# Designing a nanobody against a GrpB family protein

The target is a GrpB family protein from Bacteroidota.

Target sequence: MTNFIEPHKKEWKTEFDNLRRVLLKILDGYDVDIQHVGSTAISGLHAKPILDIDIIIENKHRLGEIAIELEKVGYQNRGEQGISGRFAFRQTSTLTPKTDHAKKWQKHHLYVCFADSLALKNHLLFRDALLLDEKLVEQYSLLKIRLTKENGMTRDKYTERKTDFIVSVLESLGLDKKELHKITSENCTDRL

Starting nanobody, numbered sequentially along the chain: QVQLQESGGGLVQPGGSLRLSCAASGSISNIYAMGWYRQAPGKQREQVATILGRRFTNYADSVKGRFTISRDNAKNTVYLQMNSLKPEDTAVYYCNARWLDDSGRPLDSWGQGTQVTVSS

A model of the two together, with the target as the first chain:
């Protein structure tokens, strides 16, 4: 297994802030909140250098319009992909989102999430817990490092072992058995 | 490996108080959560109170405002202060620690359990 994670880079926050600013312009007139989630949002945490970005909408009826605006600037709508209330949008190139000047953006995963979705809930709960607790950051970072160095580690096993930790943390944060079952059956922790 | 040693259970009258203690030893630097669970006869084990990381606490609705979980990081000990005890709090109380083994796998360690009995 090659090591595909790196120490936290301060530039990830700056790159997210720039993306957020542009995305808010693209979605001007829509009531959205745009959040940096996943491991790159957490100072001190080893991560793949791929940002995870959630666009949060209260009004579900706006999804179609928002998807059109995102497609106009070079995102490919991938739908829910089996995760209820989370709609994936793939960059079609490093120049996505398109602006007046060609700009190469930090690689990122973009999602539109319903405000009441379980996927959004676990994205925010996990991030916020780690942002406020250096012990959790230390443990998760060490887990990732150990897994990437383990002989015979595969991408599938790496994802599974991460998921076990993430689910145990979410359970400790108060998610009930029905929520935890849905998270594991839908693989809602894929970007944590 | 993480070992847990509990103390503080016993018999108490309704409205009384008890303080449970649980000391952790072994691979304590790998612990990322500690807490208290309970099991009454004929019921499943249920969460009572947990501490995730250093500061995130969570309580069962039935104990909110009456029980307080706290942790002494220097002693690697978690406490459960139980006030205003009711007969329905009668159960075996178990300490739990969640930790990562040398291979990074999440594991639970459990104490032996301590009986709390609230006389009616």
């Amino acid at each position: 297994m090659t090591n595909f994670i790196e120490p936290h880079k301060k530039e990830w926050k700056t790159e997210f802030d720039n993306l957020r600013r542009v995305l808010l312009k693209i979605l001007d007139g829509y009531d959205v909140d745009i959040q940096h989630v996943g491991s790159t949002a957490i100072s001190g945490l080893h991560a793949k250098p791929i940002l995870d970005i959630d666009i949060i909408i209260e009004n579900k009826h706006r999804l179609g319009e928002i998807a059109i605006e995102l497609e106009k600037v070079g995102y490919q709508n991938r739908g829910e992909q089996g995760i209820s209330g989370r709609f994936a949008f793939r960059q079609t190139s490093t120049l996505t989102p398109k602006t007046d000047h060609a700009k190469k953006w930090q690689k990122h995963h973009l999602y539109v999430c319903f405000a009441d979705s379980l996927a959004l809930k676990n994205h925010l709960l996990f991030r916020d817990a780690l942002l406020l607790d250096e012990k959790l950051v230390e443990q998760y970072s060490l887990l990732k490092i150990r897994l990437t160095k383990e002989n015979g580690m595969t991408r599938d096993k790496y994802t599974e072992r991460k998921t076990d930790f993430i689910v145990s943390v979410l359970e400790s944060l108060g998610l009930d058995k029905k929520e935890l079952h849905k998270i594991t059956s839908e693989n809602c922790t894929d970007r944590l | 490996q993480v070992q847990l040693q509990e103390s503080g259970g016993g018999l108490v009258q309704p409205g009384g108080s008890l303080r449970l203690s649980c000391a952790a030893s072994g691979s304590i630097s790998n612990i990322y959560a500690m807490g208290w669970y309970r099991q009454a006869p004929g019921k499943q084990r249920e969460q009572v109170a947990t501490i995730l990381g250093r500061r995130f606490t969570n309580y069962a609705d039935s104990v909110k405002g009456r029980f307080t979980i706290s942790r002494d990081n220097a002693k690697n000990t978690v406490y459960l202060q139980m006030n205003s005890l009711k007969p329905e709090d009668t159960a075996v109380y178990y300490c739990n620690a969640r930790w990562l083994d040398d291979s990074g796998r999440p594991l639970d360690s459990w104490g032996q359990g301590t009986q709390v009995t609230v006389s009616s």

All structures here are computed, as is every verdict on whether binding rises, falls or holds; nothing is measured.

## Step 1: Gly104→Ile

Problem: The Gly104→Ile variant and the starting design are predicted to bind about equally. True or false?

Solution: True, so the starting design stays. In CDR3, glycine only grazes target Leu143 and Arg161, whereas isoleucine rests against target Leu143 and Arg146. The added contact brings no evident benefit.

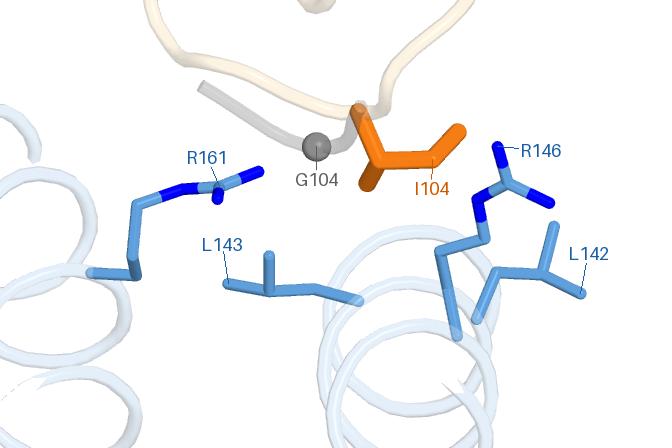
Gly104→Ile near target Leu143, Arg146 and Arg161, with the old side chain gray, the new one orange and target residues blue. Each close-up shows one of several predicted models, with close polar atoms joined by dashes; a bond that most other predictions lack is treated as absent in the text.

## Step 2: Phe56→Lys

Problem: Does Phe56→Lys improve the modelled fit to the target?

Solution: No, predicted binding worsens. This CDR2 phenylalanine covers target Ala129, Leu132 and Leu173, while the lysine variant has no reliable placement. A charge probably suits this hydrophobic patch poorly.

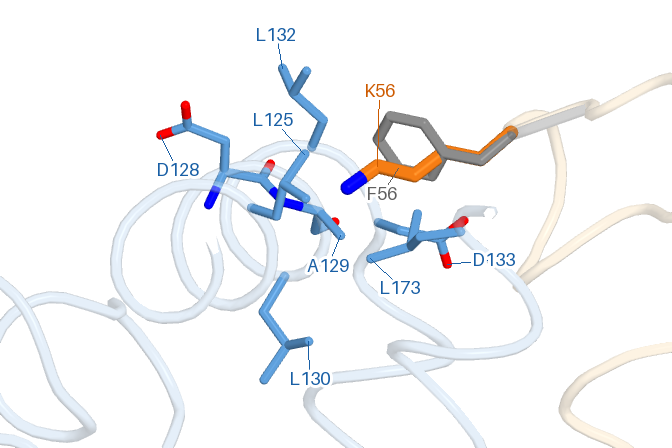
Phe56→Lys overlaid on the earlier pose, near target Ala129, Leu132 and Leu173.

## Step 3: Phe56→Met

Problem: Before Phe56→Met goes on an order sheet, is it expected to hurt binding?

Solution: No, it is predicted to help greatly, and the mutation is kept. Methionine retains target Ala129 and Leu132 and trades target Leu173 for Asp133, although binder Arg55 loses its hydrogen bond to the target Leu132 backbone. A flexible, nonpolar chain may fit here better than a rigid ring.

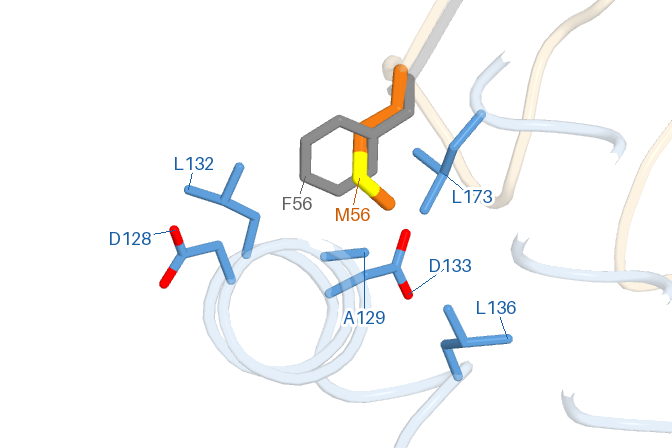
Phe56→Met among target Ala129, Leu132, Asp133 and Leu173.

## Step 4: Thr50→Gln

Problem: True or false: Thr50→Gln strengthens predicted binding.

Solution: False; predicted binding gets much weaker. Threonine in CDR2 hydrogen-bonds to the backbone of target Ser172. Glutamine still bonds to that serine, but binder Ile31 loses its backbone hydrogen bond to target Gln139. The longer side chain may nudge the nanobody out of place.

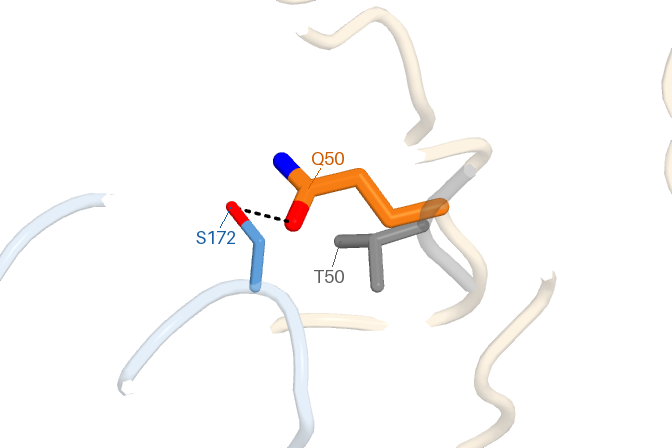
Thr50→Gln beside target Ser172.

## Step 5: Leu52→Phe

Problem: The Leu52→Phe variant and the best design so far should bind about equally in the model. True or false?

Solution: False; the variant is predicted to bind far worse. This CDR2 leucine nestles among target Leu136, Val169, Ser172 and Leu173. Phenylalanine misses Val169, and binder Met56 loses target Leu132 and Asp133. Despite new hydrogen bonds elsewhere, the ring seems too bulky.

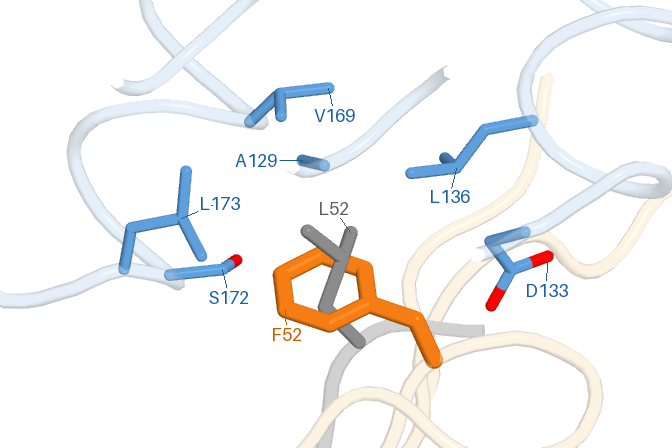
Leu52→Phe among target Leu136, Val169, Ser172 and Leu173.

## Step 6: Tyr32→Pro

Problem: Does Tyr32→Pro improve computed complementarity at the interface?

Solution: No, predicted binding worsens sharply. The CDR1 tyrosine lies against target Phe165, Ser168 and Val169 and hydrogen-bonds to Ser168. With proline, the nanobody docks differently and this position meets only target Leu132. Losing the ring probably removes an anchor.

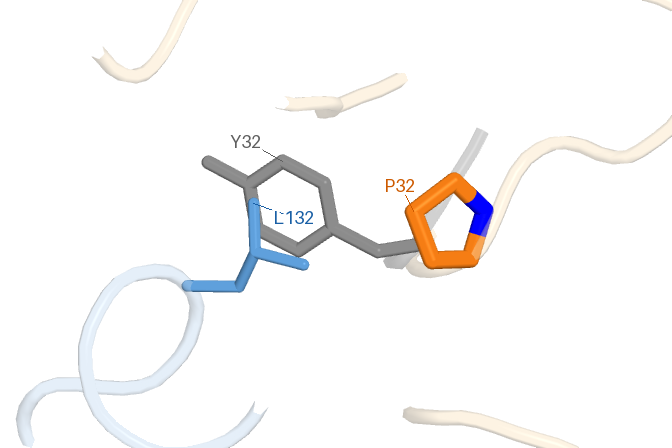
Tyr32→Pro near target Leu132, with the earlier binder overlaid on the variant's pose.

## Step 7: Gly53→Asp

Problem: Before you order Gly53→Asp, would you expect it to hurt binding?

Solution: Yes, predicted binding suffers badly. Glycine in CDR2 just brushes target Asp133, and the aspartate variant cannot be placed with confidence. Repulsion between the two carboxylates is a plausible cause.

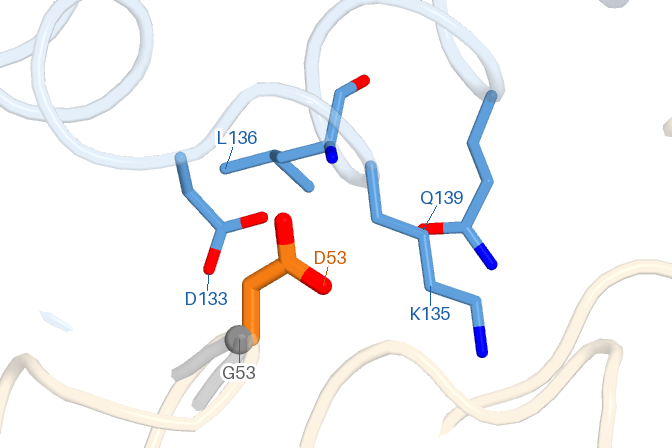
Gly53→Asp overlaid on the earlier pose, near target Asp133, Lys135 and Gln139.

## Step 8: Arg54→Tyr

Problem: True or false: Arg54→Tyr tightens binding in the model.

Solution: False; predicted binding weakens. Tyrosine keeps this CDR2 position's backbone hydrogen bond to target Asp133 and adds contact with target Glu134 and Lys135. However, binder Ile31 and Thr50 lose their hydrogen bonds to target Gln139 and Ser172, which may outweigh the gains.

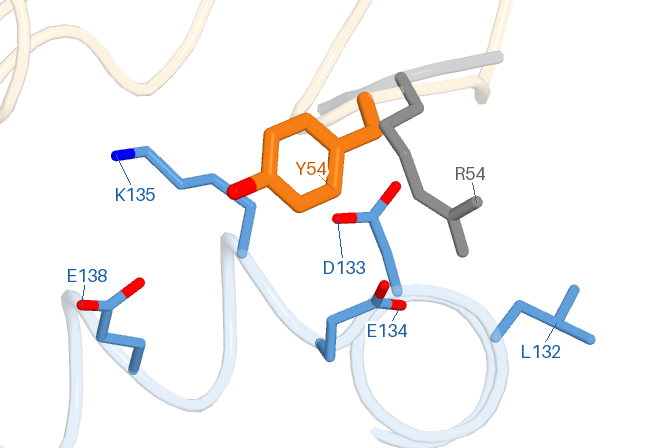
Arg54→Tyr beside target Asp133, Glu134 and Lys135.

## Step 9: Gly53→Asn

Problem: The Gly53→Asn variant is predicted to bind about as well as the best design so far. True or false?

Solution: False; it is predicted to bind better, and joins Met56 in the design. Where glycine hardly reached target Asp133, asparagine hydrogen-bonds to target Asp133 and Gln139 and leans on target Lys135. Binder Arg54 gains a salt bridge with target Glu134, though binder Leu52 loses some packing. Unlike aspartate, the neutral amide can donate hydrogen bonds, which likely explains the contrast.

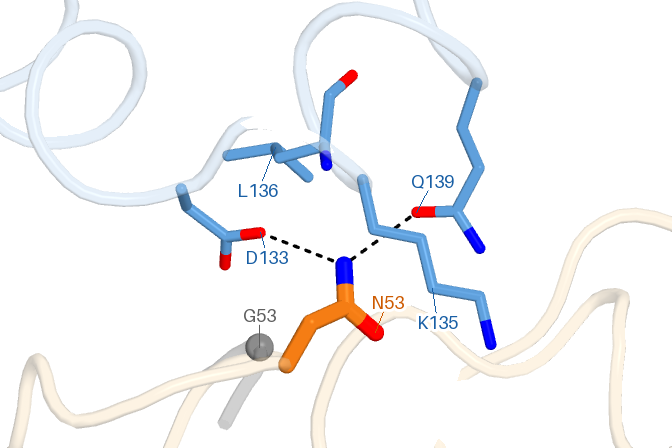
Gly53→Asn among target Asp133, Lys135 and Gln139.

## Step 10: Arg98→His

Problem: Does Arg98→His give a better modelled fit?

Solution: No, predicted binding falls steeply. This CDR3 arginine forms a salt bridge with target Glu171 and hydrogen-bonds to target Ser172 and the Ser168 backbone. Histidine merely touches Ser168. Shorter and mostly uncharged, it apparently cannot sustain that network.

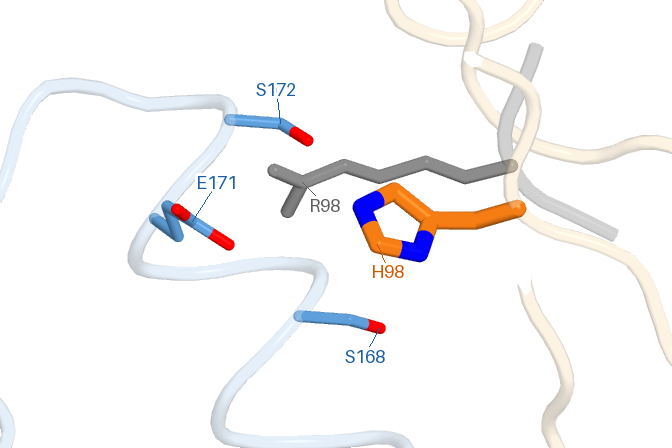
Arg98→His facing target Ser168, Glu171 and Ser172.

## Step 11: Ile31→Trp

Problem: If Ile31→Trp were ordered, would it be expected to harm binding?

Solution: Yes, predicted binding suffers greatly. Both residues bond to target Gln139 through the CDR1 backbone, but with tryptophan, binder Ser29 loses its own bond to that glutamine. The loop may be disturbed, though the contacts hardly explain so large a drop.

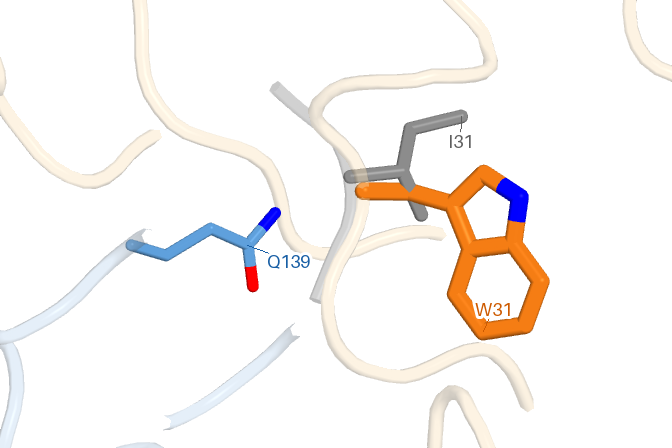
Ile31→Trp near target Gln139.

## Step 12: Tyr32→Thr

Problem: True or false: Tyr32→Thr strengthens computed binding.

Solution: False; predicted binding gets weaker. Tyrosine now spans target Leu136, Phe165, Ser168 and Val169, while threonine reaches only Leu136. Like proline, it seems too small to cover this surface.

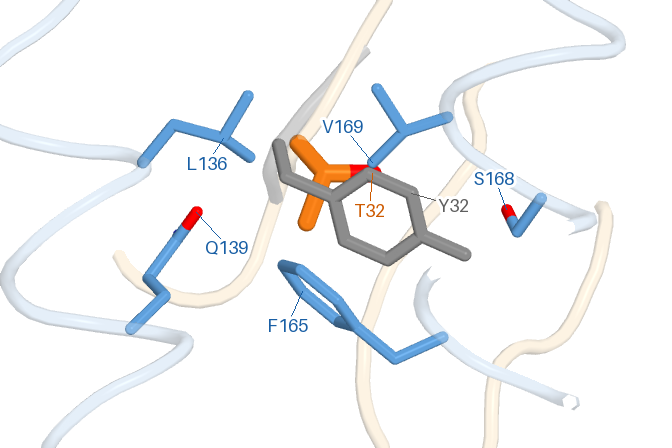
Tyr32→Thr near target Leu136, Phe165, Ser168 and Val169.

## Step 13: Ile31→Glu

Problem: The Ile31→Glu variant and the best design so far are expected to bind about equally. True or false?

Solution: False; the variant is predicted to bind far worse. Its backbone keeps the bond to target Gln139 and adds one to target Lys135, but binder Ser29 and Asn53 both let go of Gln139. Together with tryptophan, this suggests that isoleucine helps shape the loop.

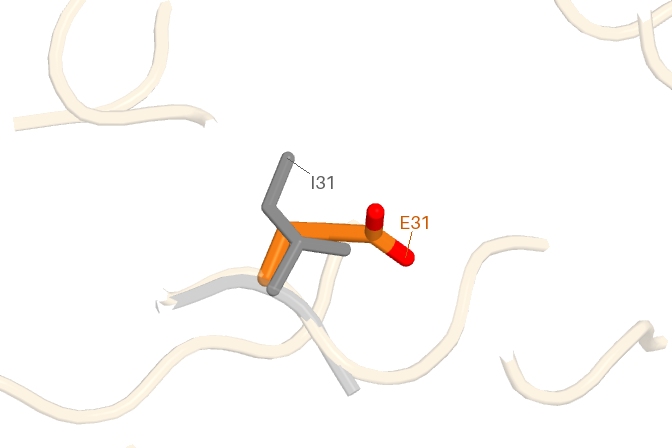
Ile31→Glu, with no target residue near enough to be drawn.

## Step 14: Thr50→Leu

Problem: Does Thr50→Leu improve predicted complementarity?

Solution: No, modelled binding worsens. Leucine still touches target Ser172 but has no hydroxyl to bond to its backbone. Since glutamine also fared poorly, the site appears to favor a side chain that is both short and polar.

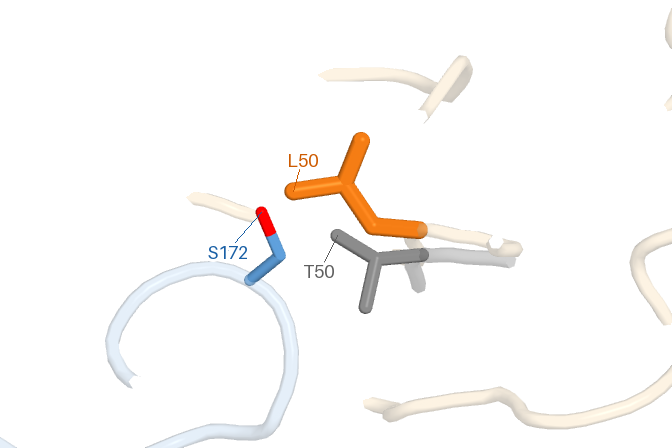
Thr50→Leu beside target Ser172.

## Step 15: Leu100→Ala

Problem: Before Leu100→Ala joins an order, is it predicted to hurt binding?

Solution: Yes, predicted binding suffers heavily. This CDR3 leucine rests on target Phe165, whereas alanine makes no lasting contact. The nanobody shifts, and binder Arg54 loses its salt bridge with target Glu134. Leucine's hydrophobic contact probably steadies the whole arrangement.

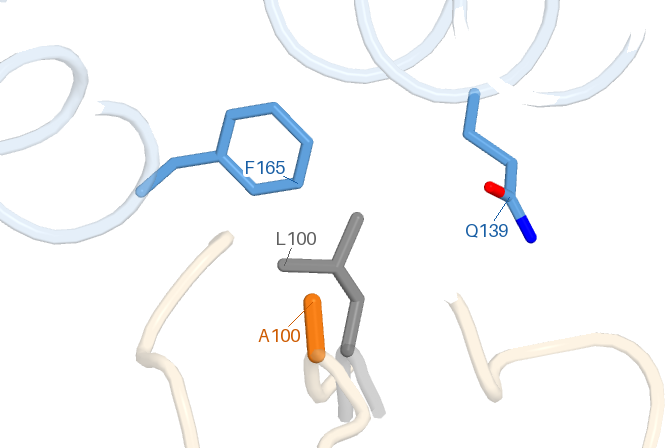
Leu100→Ala near target Gln139 and Phe165.

## Step 16: Leu100→Tyr

Problem: True or false: Leu100→Tyr strengthens modelled binding.

Solution: False; predicted binding gets much weaker. The variant has no dependable pose, so contacts cannot show why. The space beside target Phe165 may be sized for leucine, with alanine too small and tyrosine too large.

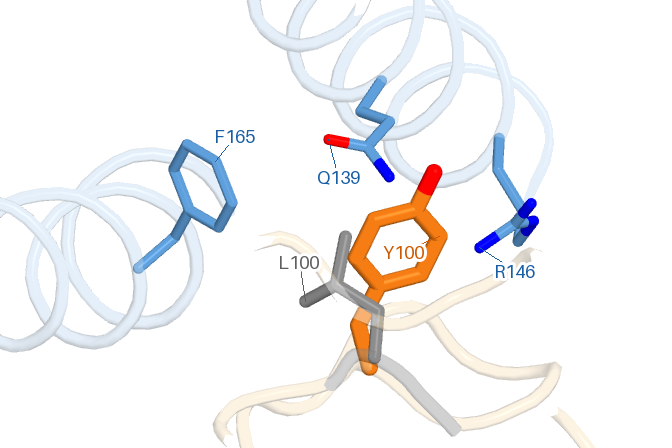
Leu100→Tyr near target Gln139, Arg146 and Phe165.

## Step 17: Tyr32→Phe

Problem: The Tyr32→Phe variant is computed to bind about as well as the best design so far. True or false?

Solution: False; it is predicted to bind better, and the mutation is kept. Phenylalanine gives up the hydrogen bond to target Ser168 but still covers target Leu136, Phe165, Ser168 and Val169. Binder Pro106 also gains contact with target Ser168. The ring, which proline and threonine lack, seems to be what matters on this largely nonpolar surface.

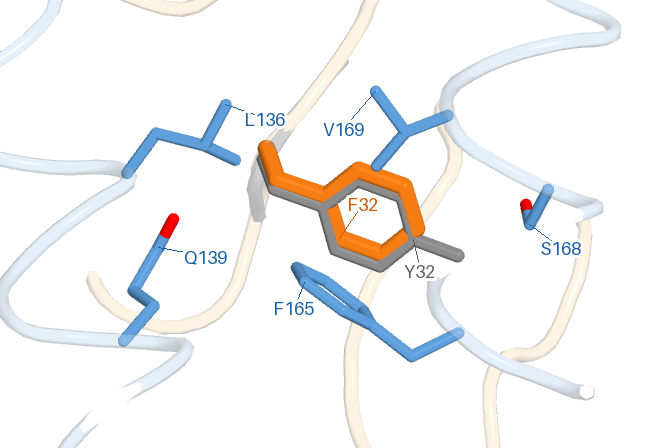
Tyr32→Phe against target Leu136, Phe165, Ser168 and Val169.

## Step 18: Pro106→Asn

Problem: Does Pro106→Asn improve the computed fit?

Solution: No, predicted binding worsens. This CDR3 proline sits against target Asp164 and Ser168. Asparagine bonds to the Asp164 backbone and trades Ser168 for target Phe165, but binder Arg54 loses its salt bridge with target Glu134. Proline's rigidity may help hold the nanobody in position.

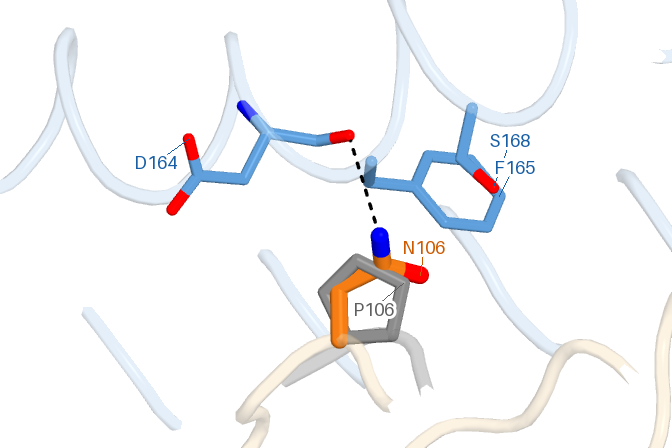
Pro106→Asn beside target Asp164, Phe165 and Ser168.

## The resulting design

The overall best carries Phe56→Met, Gly53→Asn and Tyr32→Phe. Its interface is modelled with confidence, and it is predicted to bind far better than the start.

Final sequence: QVQLQESGGGLVQPGGSLRLSCAASGSISNIFAMGWYRQAPGKQREQVATILNRRMTNYADSVKGRFTISRDNAKNTVYLQMNSLKPEDTAVYYCNARWLDDSGRPLDSWGQGTQVTVSS

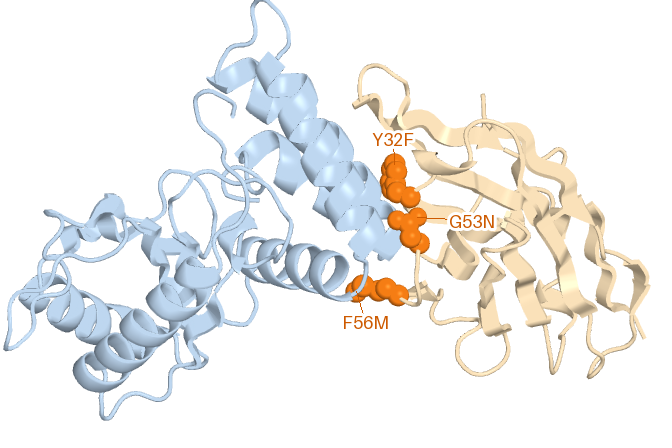
The whole complex, with the target pale blue, the binder pale orange and the mutated side chains as orange spheres.

## What this target wants

The predictions favor well-sized hydrophobic side chains against the target's helices: binder Phe32 across target Leu136, Phe165 and Val169; binder Leu100 on target Phe165; and binder Leu52 and flexible Met56 against target Leu173.

Around these, they favor specific polar partners: binder Asn53 for target Asp133 and Gln139, binder Thr50 for target Ser172, and binder Arg54 and Arg98 for target Glu134 and Glu171. Binder Ile31 and Pro106 are best retained, perhaps for loop shape.

On the binder, the models argue against lysine at 56, aspartate at 53, extra bulk at 50, 52 or 100, and smaller residues at 32, 98 or 100. A new contact often comes with losses elsewhere, so judge each mutation across the whole interface.